Designing a minibinder against a transcriptional repressor

The target is a transcriptional repressor from Bacteria candidate phyla: MAPIERLTNQKKAILDYLRSTAYHPDAYEVYEIVKKKLPQISLATVYRNLDSMAKKGLIKEIRIKPDRFNYDGIEKKHHHFKCLECGSTFNIDDDILLNFEKVNESGIVGLVDDYEVILSGICLNCQRKKK

The starting minibinder is: SEEERRRRYGQRAYVLIREAKELAGGSVDFGDDDYERIFDMVAEIFEDISDDELLELMIEAVSDNPEAAAALRALLARRRQ

Computed backbone of the complex, before any changes:
């Protein structure tokens, strides 16, 4: 395998793991998991890729303790609001809690992996203009 | 244990790399060879050492990269003040 493809697979394996977990692993924990998929990967390669991906904003670096970094691969979920009057879309950065228990129990779908909320209505600007 | 020392000193070495880069204003690059040499050296640590001793070993490990070595020396000098 060409060196460029190996580096791409290395970053993909690291990123896939970090985005699949809500746990914030340190670099050694990332190494242990990724090594199961890529047995030739070195600890140095893991640290270098984590540094590169954090610098590019693909992951977040968290310093919970002064002696190490922990990593967060999950981008904060954004939801959307669409104004039916002006057509503008707005990001909703707040957490939205949905209960999927009934959906999972319904027998209609399998395990829910993800969701997206799109709200529709009249934005504050359009409401103010109607006065 | 050897595995515990590798984990601990690997973590400390990475923090020291980041601190050295920050002290240098973010202009210093540690390349693939620098990371490999540092973490190969970390794997050979058999006794407890201080962060300053670890820095000295890291400086030797990256001797072929003068900018990286200089950044680590600057960090070591700051820590000894």
């Amino acid at each position: 395998m060409a060196p460029i493809e190996r580096l791409t697979n290395q970053k993909k394996a690291i990123l896939d793991y970090l985005r699949s977990t809500a746990y914030h692993p340190d670099a050694y924990e990332v190494y242990e998991i990724v090594k199961k998929k890529l047995p030739q990967i070195s600890l140095a390669t893991v640290y270098r890729n984590l540094d590169s991906m954090a610098k590019k904003g693909l992951i977040k670096e968290i310093r919970i303790k002064p002696d190490r970094f922990n990593y967060d691969g999950i981008e904060k979920k954004h939801h959307h609001f669409k104004c039916l009057e002006c057509g503008s879309t707005f990001n909703i950065d707040d957490d939205i809690l949905l209960n999927f228990e009934k959906v999972n129990e319904s027998g209609i779908v399998g395990l829910v992996d993800d969701y997206e909320v799109i709200l529709s209505g009249i934005c504050l600007n359009c409401q103010r203009k109607k006065k | 244990s050897e595995e515990e020392r590798r984990r601990r000193y690997g973590q400390r070495a990475y923090v020291l790399i980041r601190e050295a880069k920050e002290l240098a204003g973010g202009s210093v690059d540690f390349g693939d060879d620098d990371y490999e040499r540092i973490f190969d050296m970390v794997a050979e640590i058999f006794e407890d050492i201080s962060d300053d001793e670890l820095l000295e070993l890291m400086i030797e490990a990256v001797s072929d990269n003068p900018e990286a070595a200089a950044a680590l020396r600057a960090l070591l000098a700051r820590r000894r003040q």

However plausible they seem, all the structures and binding effects described here are computed predictions, not measurements.

Round 1. Should the binder edit Y35W weaken binding relative to the starting design, our first template?

Prediction: Yes, by a large margin. The binder's Tyr35, on helix 2, rests against target Tyr47 and Arg48, but with tryptophan there the complex cannot be modelled reliably. The larger ring may not fit this version of the interface. The template, meaning the best design so far, stays as it is.

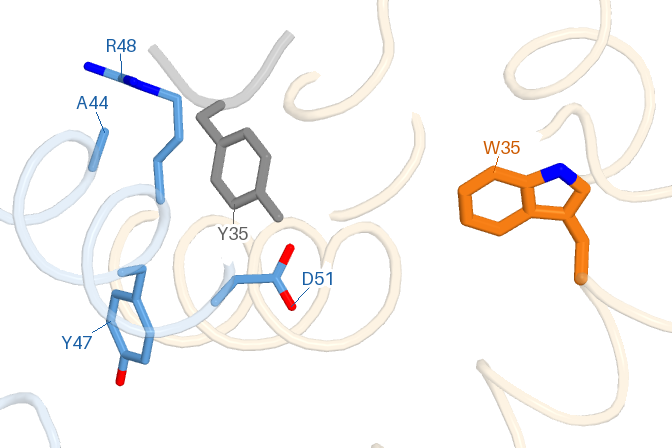
Y35W laid onto the template's pose near target Tyr47, Arg48 and Asp51, with the old side chain gray, the new one orange and target residues blue. In every panel, a dashed line is a polar contact in that particular model; a bond that most other predictions lack is treated as absent in the text.

Round 2. Does E19D cost us anything in binding?

Prediction: No, binding holds about level. Glu19, on the binder's helix 1, forms a salt bridge with target Arg63, and aspartate forms it too. The shorter acid apparently still reaches its partner. The template keeps Glu19.

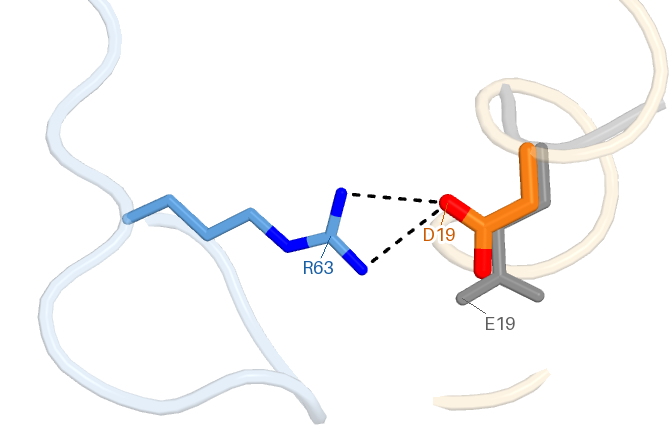
E19D with target Arg63.

Round 3. Is K21E a gain, a loss or a wash?

Prediction: A large gain. Lys21, on the binder's helix 1, pairs with target Asp51, whereas glutamate pairs with target Lys55. The new salt bridge seems to be worth more than the old, even though it leaves a negative charge near Asp51. Elsewhere, binder Glu3 loses its hydrogen bond to target Tyr28, and binder Asp32 stops packing against target Arg48. K21E joins the template.

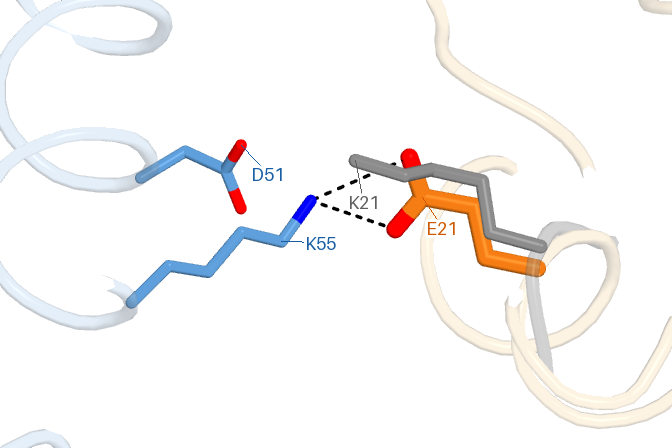
K21E with target Asp51 and Lys55.

Round 4. How does Y14F alter the way the binder recognises the target?

Prediction: Recognition worsens. The binder's Tyr14, on helix 1, nestles against target Tyr47, Asp51 and Phe69 and hydrogen bonds to Asp51 and Glu61. Phenylalanine preserves the packing but, lacking the hydroxyl, gives up both hydrogen bonds, which probably accounts for the loss. Tyr14 stays.

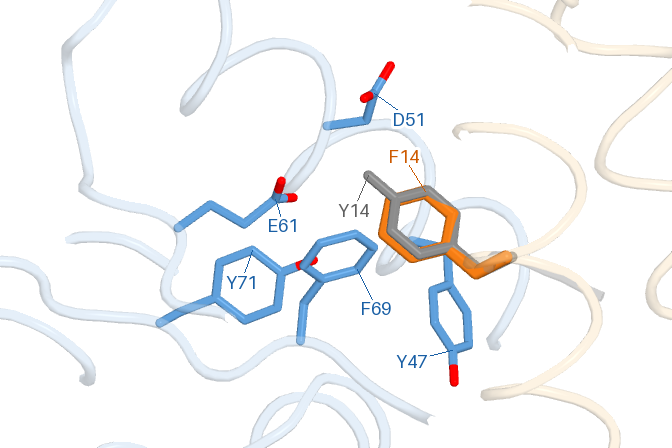
Y14F among target Tyr47, Asp51, Glu61, Phe69 and Tyr71.

Round 5. Should the D32P variant bind worse than the template?

Prediction: Yes, far worse. Asp32, on the binder's helix 2, makes a salt bridge with target Arg48, and the proline variant has no dependable placement on the target. Proline removes the charge and restricts the backbone, so either effect could be responsible. The edit is dropped.

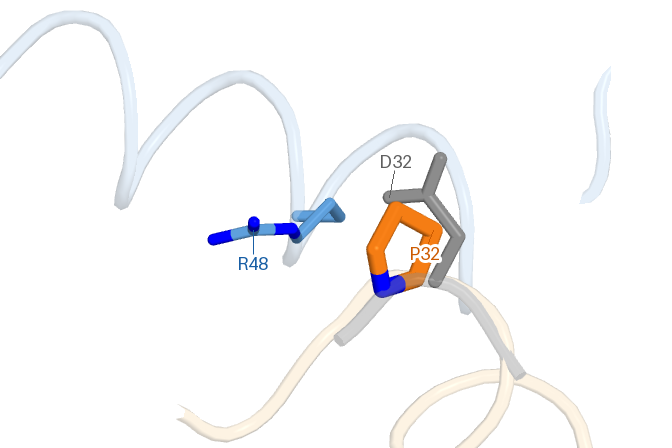
D32P laid onto the template's pose beside target Arg48.

Round 6. Is any binding lost with R6E?

Prediction: No, it stays about the same. The binder's Arg6, on helix 1, only grazes target Tyr28 and Leu43, while glutamate settles against Leu43. Neither side chain has a charged partner on the target, which may be why reversing the charge matters so little. The template retains Arg6.

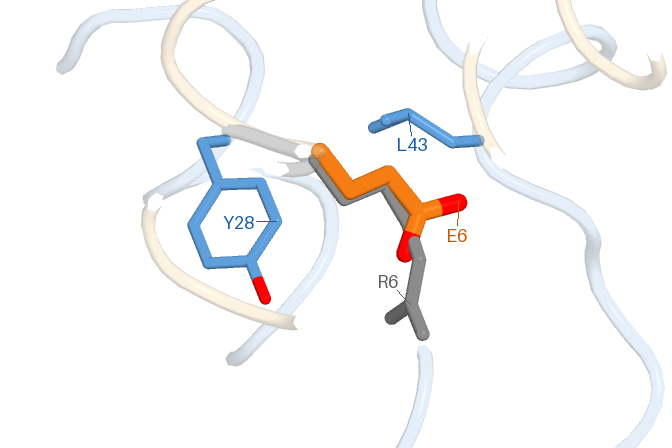
R6E with target Tyr28 and Leu43.

Round 7. Does E3P improve binding to the target?

Prediction: No, it is roughly neutral. Glu3, near the start of the binder's helix 1, makes only glancing contact with target Tyr28, as does proline. Proline is generally easier to accommodate in the first turn of a helix than in its middle, and this template tolerates it. The edit is not carried forward.

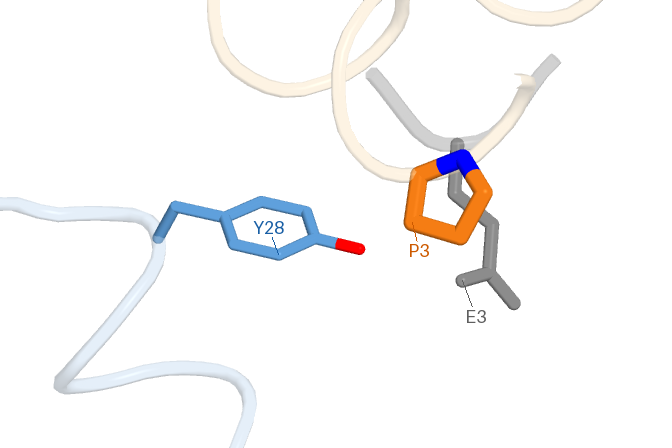
E3P with target Tyr28.

Round 8. A quick check on D29R: gain, loss or wash?

Prediction: A large loss. Asp29 lies in a binder loop, just brushing target Arg48. Arginine brings a positive charge close to target Lys55, and repulsion from this basic patch is a likely cause. An added contact between binder Val15 and target Arg68 does not compensate, so Asp29 stays.

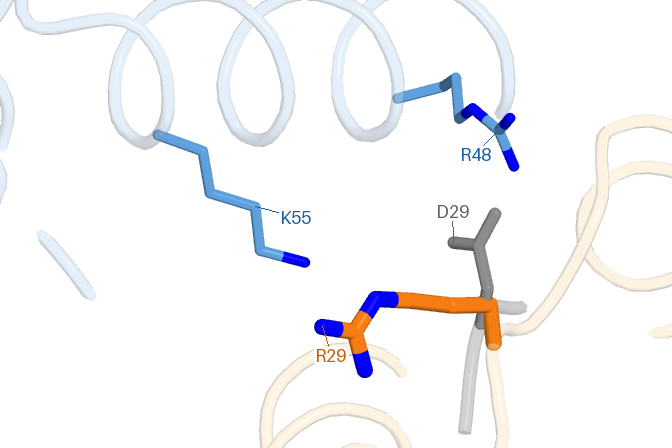
D29R with target Arg48 and Lys55.

Round 9. What does E4A do to recognition of the target?

Prediction: Recognition is essentially unchanged. Neither glutamate nor alanine at this spot on the binder's helix 1 keeps a lasting contact with the target. The neighbouring Glu3 gains packing and a hydrogen bond with target Tyr28, to no evident benefit. The template keeps Glu4.

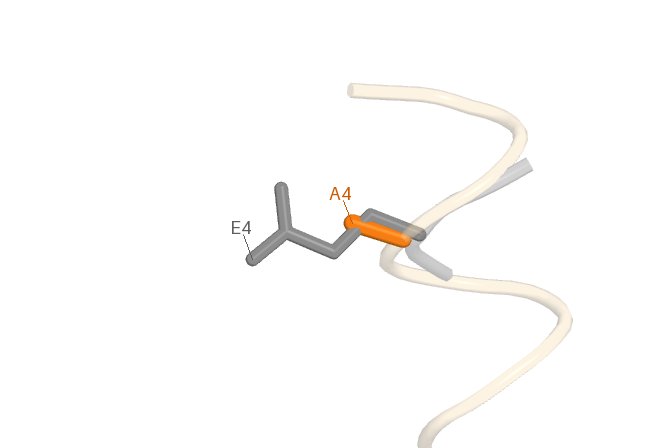
E4A, with no target residue close enough to be drawn.

Round 10. Does V15A improve binding?

Prediction: Yes. Val15, on the binder's helix 1, lies against target Asp67 and Phe69, while alanine reaches only Asp67. Nearby, binder Glu22 gains a salt bridge with target Arg63, although binder Arg18 also comes close to that positive charge. The smaller side chain may let the surfaces settle into a better arrangement, despite making less contact itself. V15A joins K21E in the template.

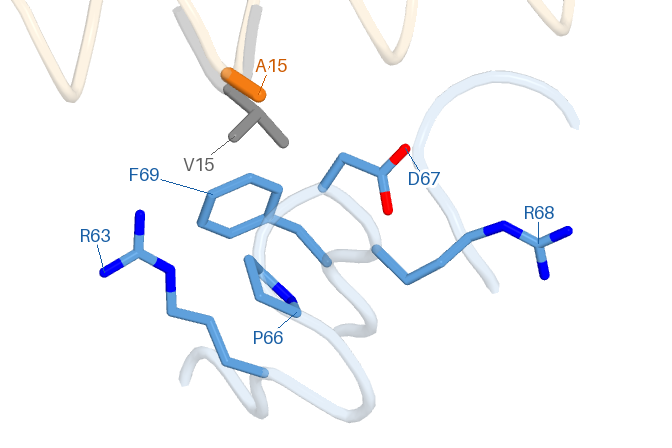
V15A with target Arg63, Pro66, Asp67, Arg68 and Phe69.

Round 11. Should we expect Y35D to bind worse than the template?

Prediction: Yes, much worse. Aspartate removes the ring that the binder's helix 2 lays against target Tyr47 and Arg48, and no trustworthy bound arrangement emerges. An acid could in principle pair with Arg48, but this site seems to need a broad packing surface. The edit is set aside.

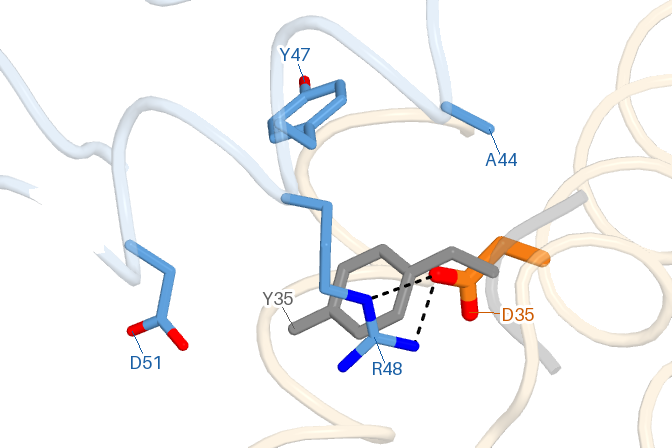
Y35D with target Ala44, Tyr47, Arg48 and Asp51.

Round 12. Does E21R cost us any binding?

Prediction: Yes, binding weakens. Arginine at binder position 21 restores the salt bridge to target Asp51 that lysine made, but faces target Lys55 with a like charge. Binder Glu3 and Asp32 recover the contacts lost in round 3, while binder Gln11 loses its hydrogen bond to target Asp26. Both positive residues tried here trail glutamate, suggesting that Lys55 is the more valuable partner. Glu21 stays.

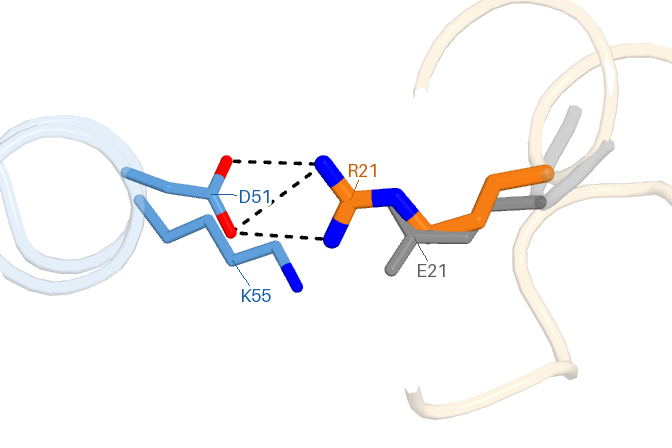
E21R with target Asp51 and Lys55.

Round 13. On the present template, is Y35W a gain, a loss or a wash?

Prediction: A gain. Tryptophan on the binder's helix 2 covers target Tyr47 and Arg48, as tyrosine does, and extends to Asp51. Binder Asp32 also packs against Arg48 again. The wider ring plausibly fills the site better, yet the same edit fares far worse in round 1. The two templates differ by K21E and V15A, so one or both presumably make the difference, though no variant separates them. Y35W joins the template.

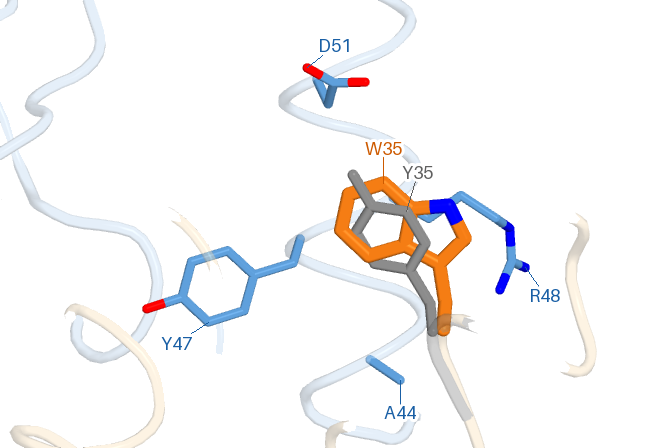
Y35W with target Ala44, Tyr47, Arg48 and Asp51.

Round 14. How does E3P alter recognition on this template?

Prediction: Recognition worsens sharply. The binder's Glu3 still only skims target Tyr28, yet with proline the position of the whole binder becomes uncertain. The contacts do not explain this. The edit is neutral in round 7, before V15A and Y35W, so tolerance on one template need not carry over to another. Glu3 stays.

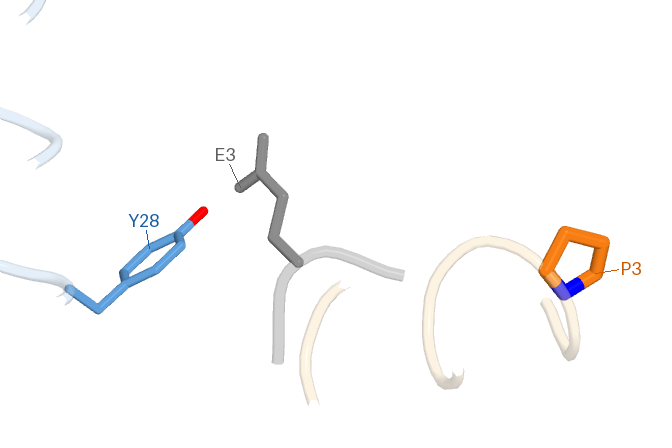
E3P laid onto the template's pose near target Tyr28.

Round 15. Does R6E improve binding on this template?

Prediction: No, it is roughly neutral. The binder's Arg6 lightly touches target Tyr31 and Leu43, and glutamate again leans on Leu43. As in round 6, the sign of the charge at this helix 1 position appears unimportant. The template is unchanged.

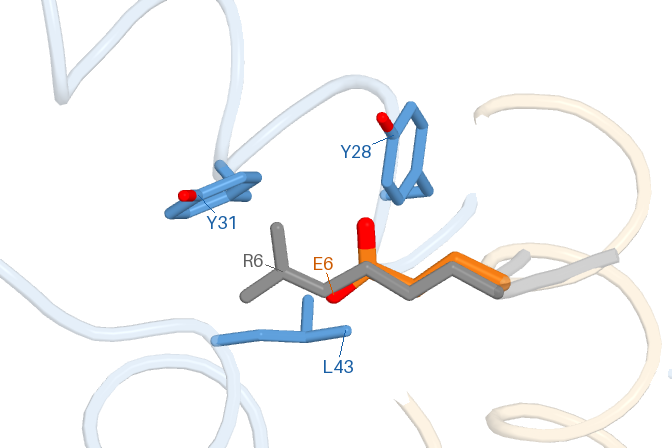
R6E with target Tyr28, Tyr31 and Leu43.

Round 16. Should the A13I variant bind less well than the template?

Prediction: Yes, far less well. Ala13, on the binder's helix 1, has no consistent contact with the target, and the isoleucine variant cannot be placed on it with any certainty. A bulky, branched side chain might disturb the binder's own packing, but the interface contacts offer no explanation. Ala13 stays.

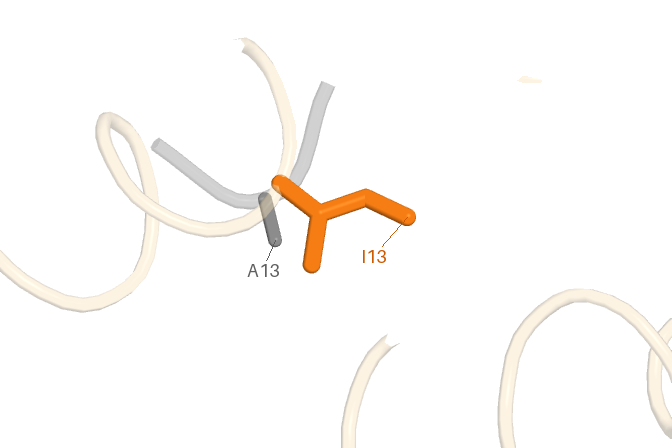
A13I, with no target residue near enough to be shown.

Round 17. Does I17R carry a cost in binding?

Prediction: Yes, a large one. Ile17, on the binder's helix 1, does not steadily engage the target. Arginine forms a salt bridge with target Asp51 but also approaches the positive Lys55. Binder Trp35 loses its packing against target Arg48 and Asp51, and binder Glu36 loses a hydrogen bond to target Thr45. The repulsion and the disturbance to helix 2 seem to outweigh both the new bridge and the contacts gained by binder Glu3, Tyr14 and Arg18. Ile17 stays.

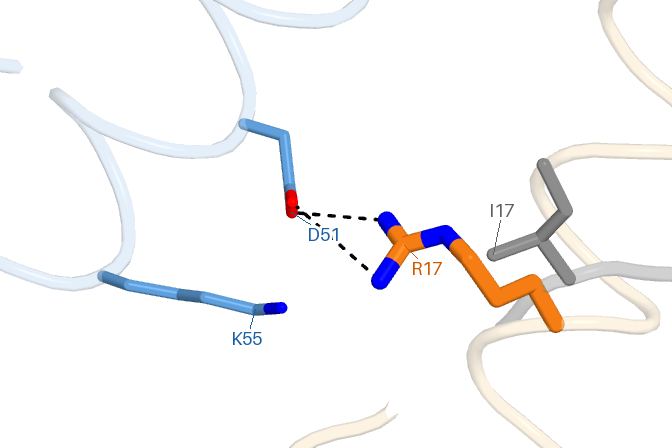
I17R with target Asp51 and Lys55.

The best design overall is the template from round 13, carrying V15A, K21E and Y35W. It is predicted to bind far better than the starting design, and its interface is modelled with confidence.

Its sequence is: SEEERRRRYGQRAYALIREAEELAGGSVDFGDDDWERIFDMVAEIFEDISDDELLELMIEAVSDNPEAAAALRALLARRRQ

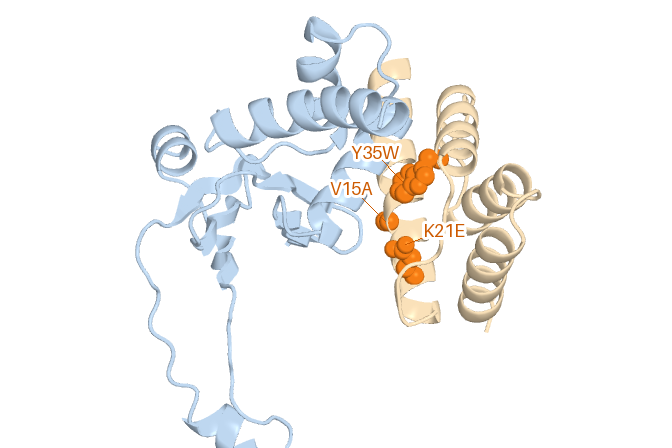
The whole final complex, with the target pale blue, the binder pale orange and the side chains that differ from the start as orange spheres.

The predictions favour a binder that meets this target with an aromatic centre surrounded by well-placed charges. Binder Tyr14, Trp35 and Phe39 gather around target Tyr47. Position 14 does better with its hydroxyl, which bonds to target Asp51 and Glu61. Position 35 appears to need a large ring, with tryptophan preferred only in the template that already has Ala15 and Glu21. At position 15, the small alanine is favoured over valine.

Around that centre, the predictions favour binder acids facing the target's basic residues: Glu21 with Lys55, Asp32 with Arg48, and Glu22 with Arg63. The modelled interface also pairs binder Arg7 with target Asp26 and Glu29, binder Gln11 with target Asp26 and Tyr47, binder Arg18 with target Glu61, and binder Glu36 with target Ser42 and Thr45. These four binder residues, like Glu22 and Phe39, are never edited, so their importance is inferred from contacts alone.

The predictions argue against positive side chains at binder positions 17, 21 and 29, within reach of target Lys55, even when they offer a salt bridge to target Asp51. They also disfavour aspartate at binder position 35, isoleucine at 13, proline at 32 and, in the best design, proline at 3. Binder positions 4, 6 and 19 tolerate the edits tried, with no expected gain in binding.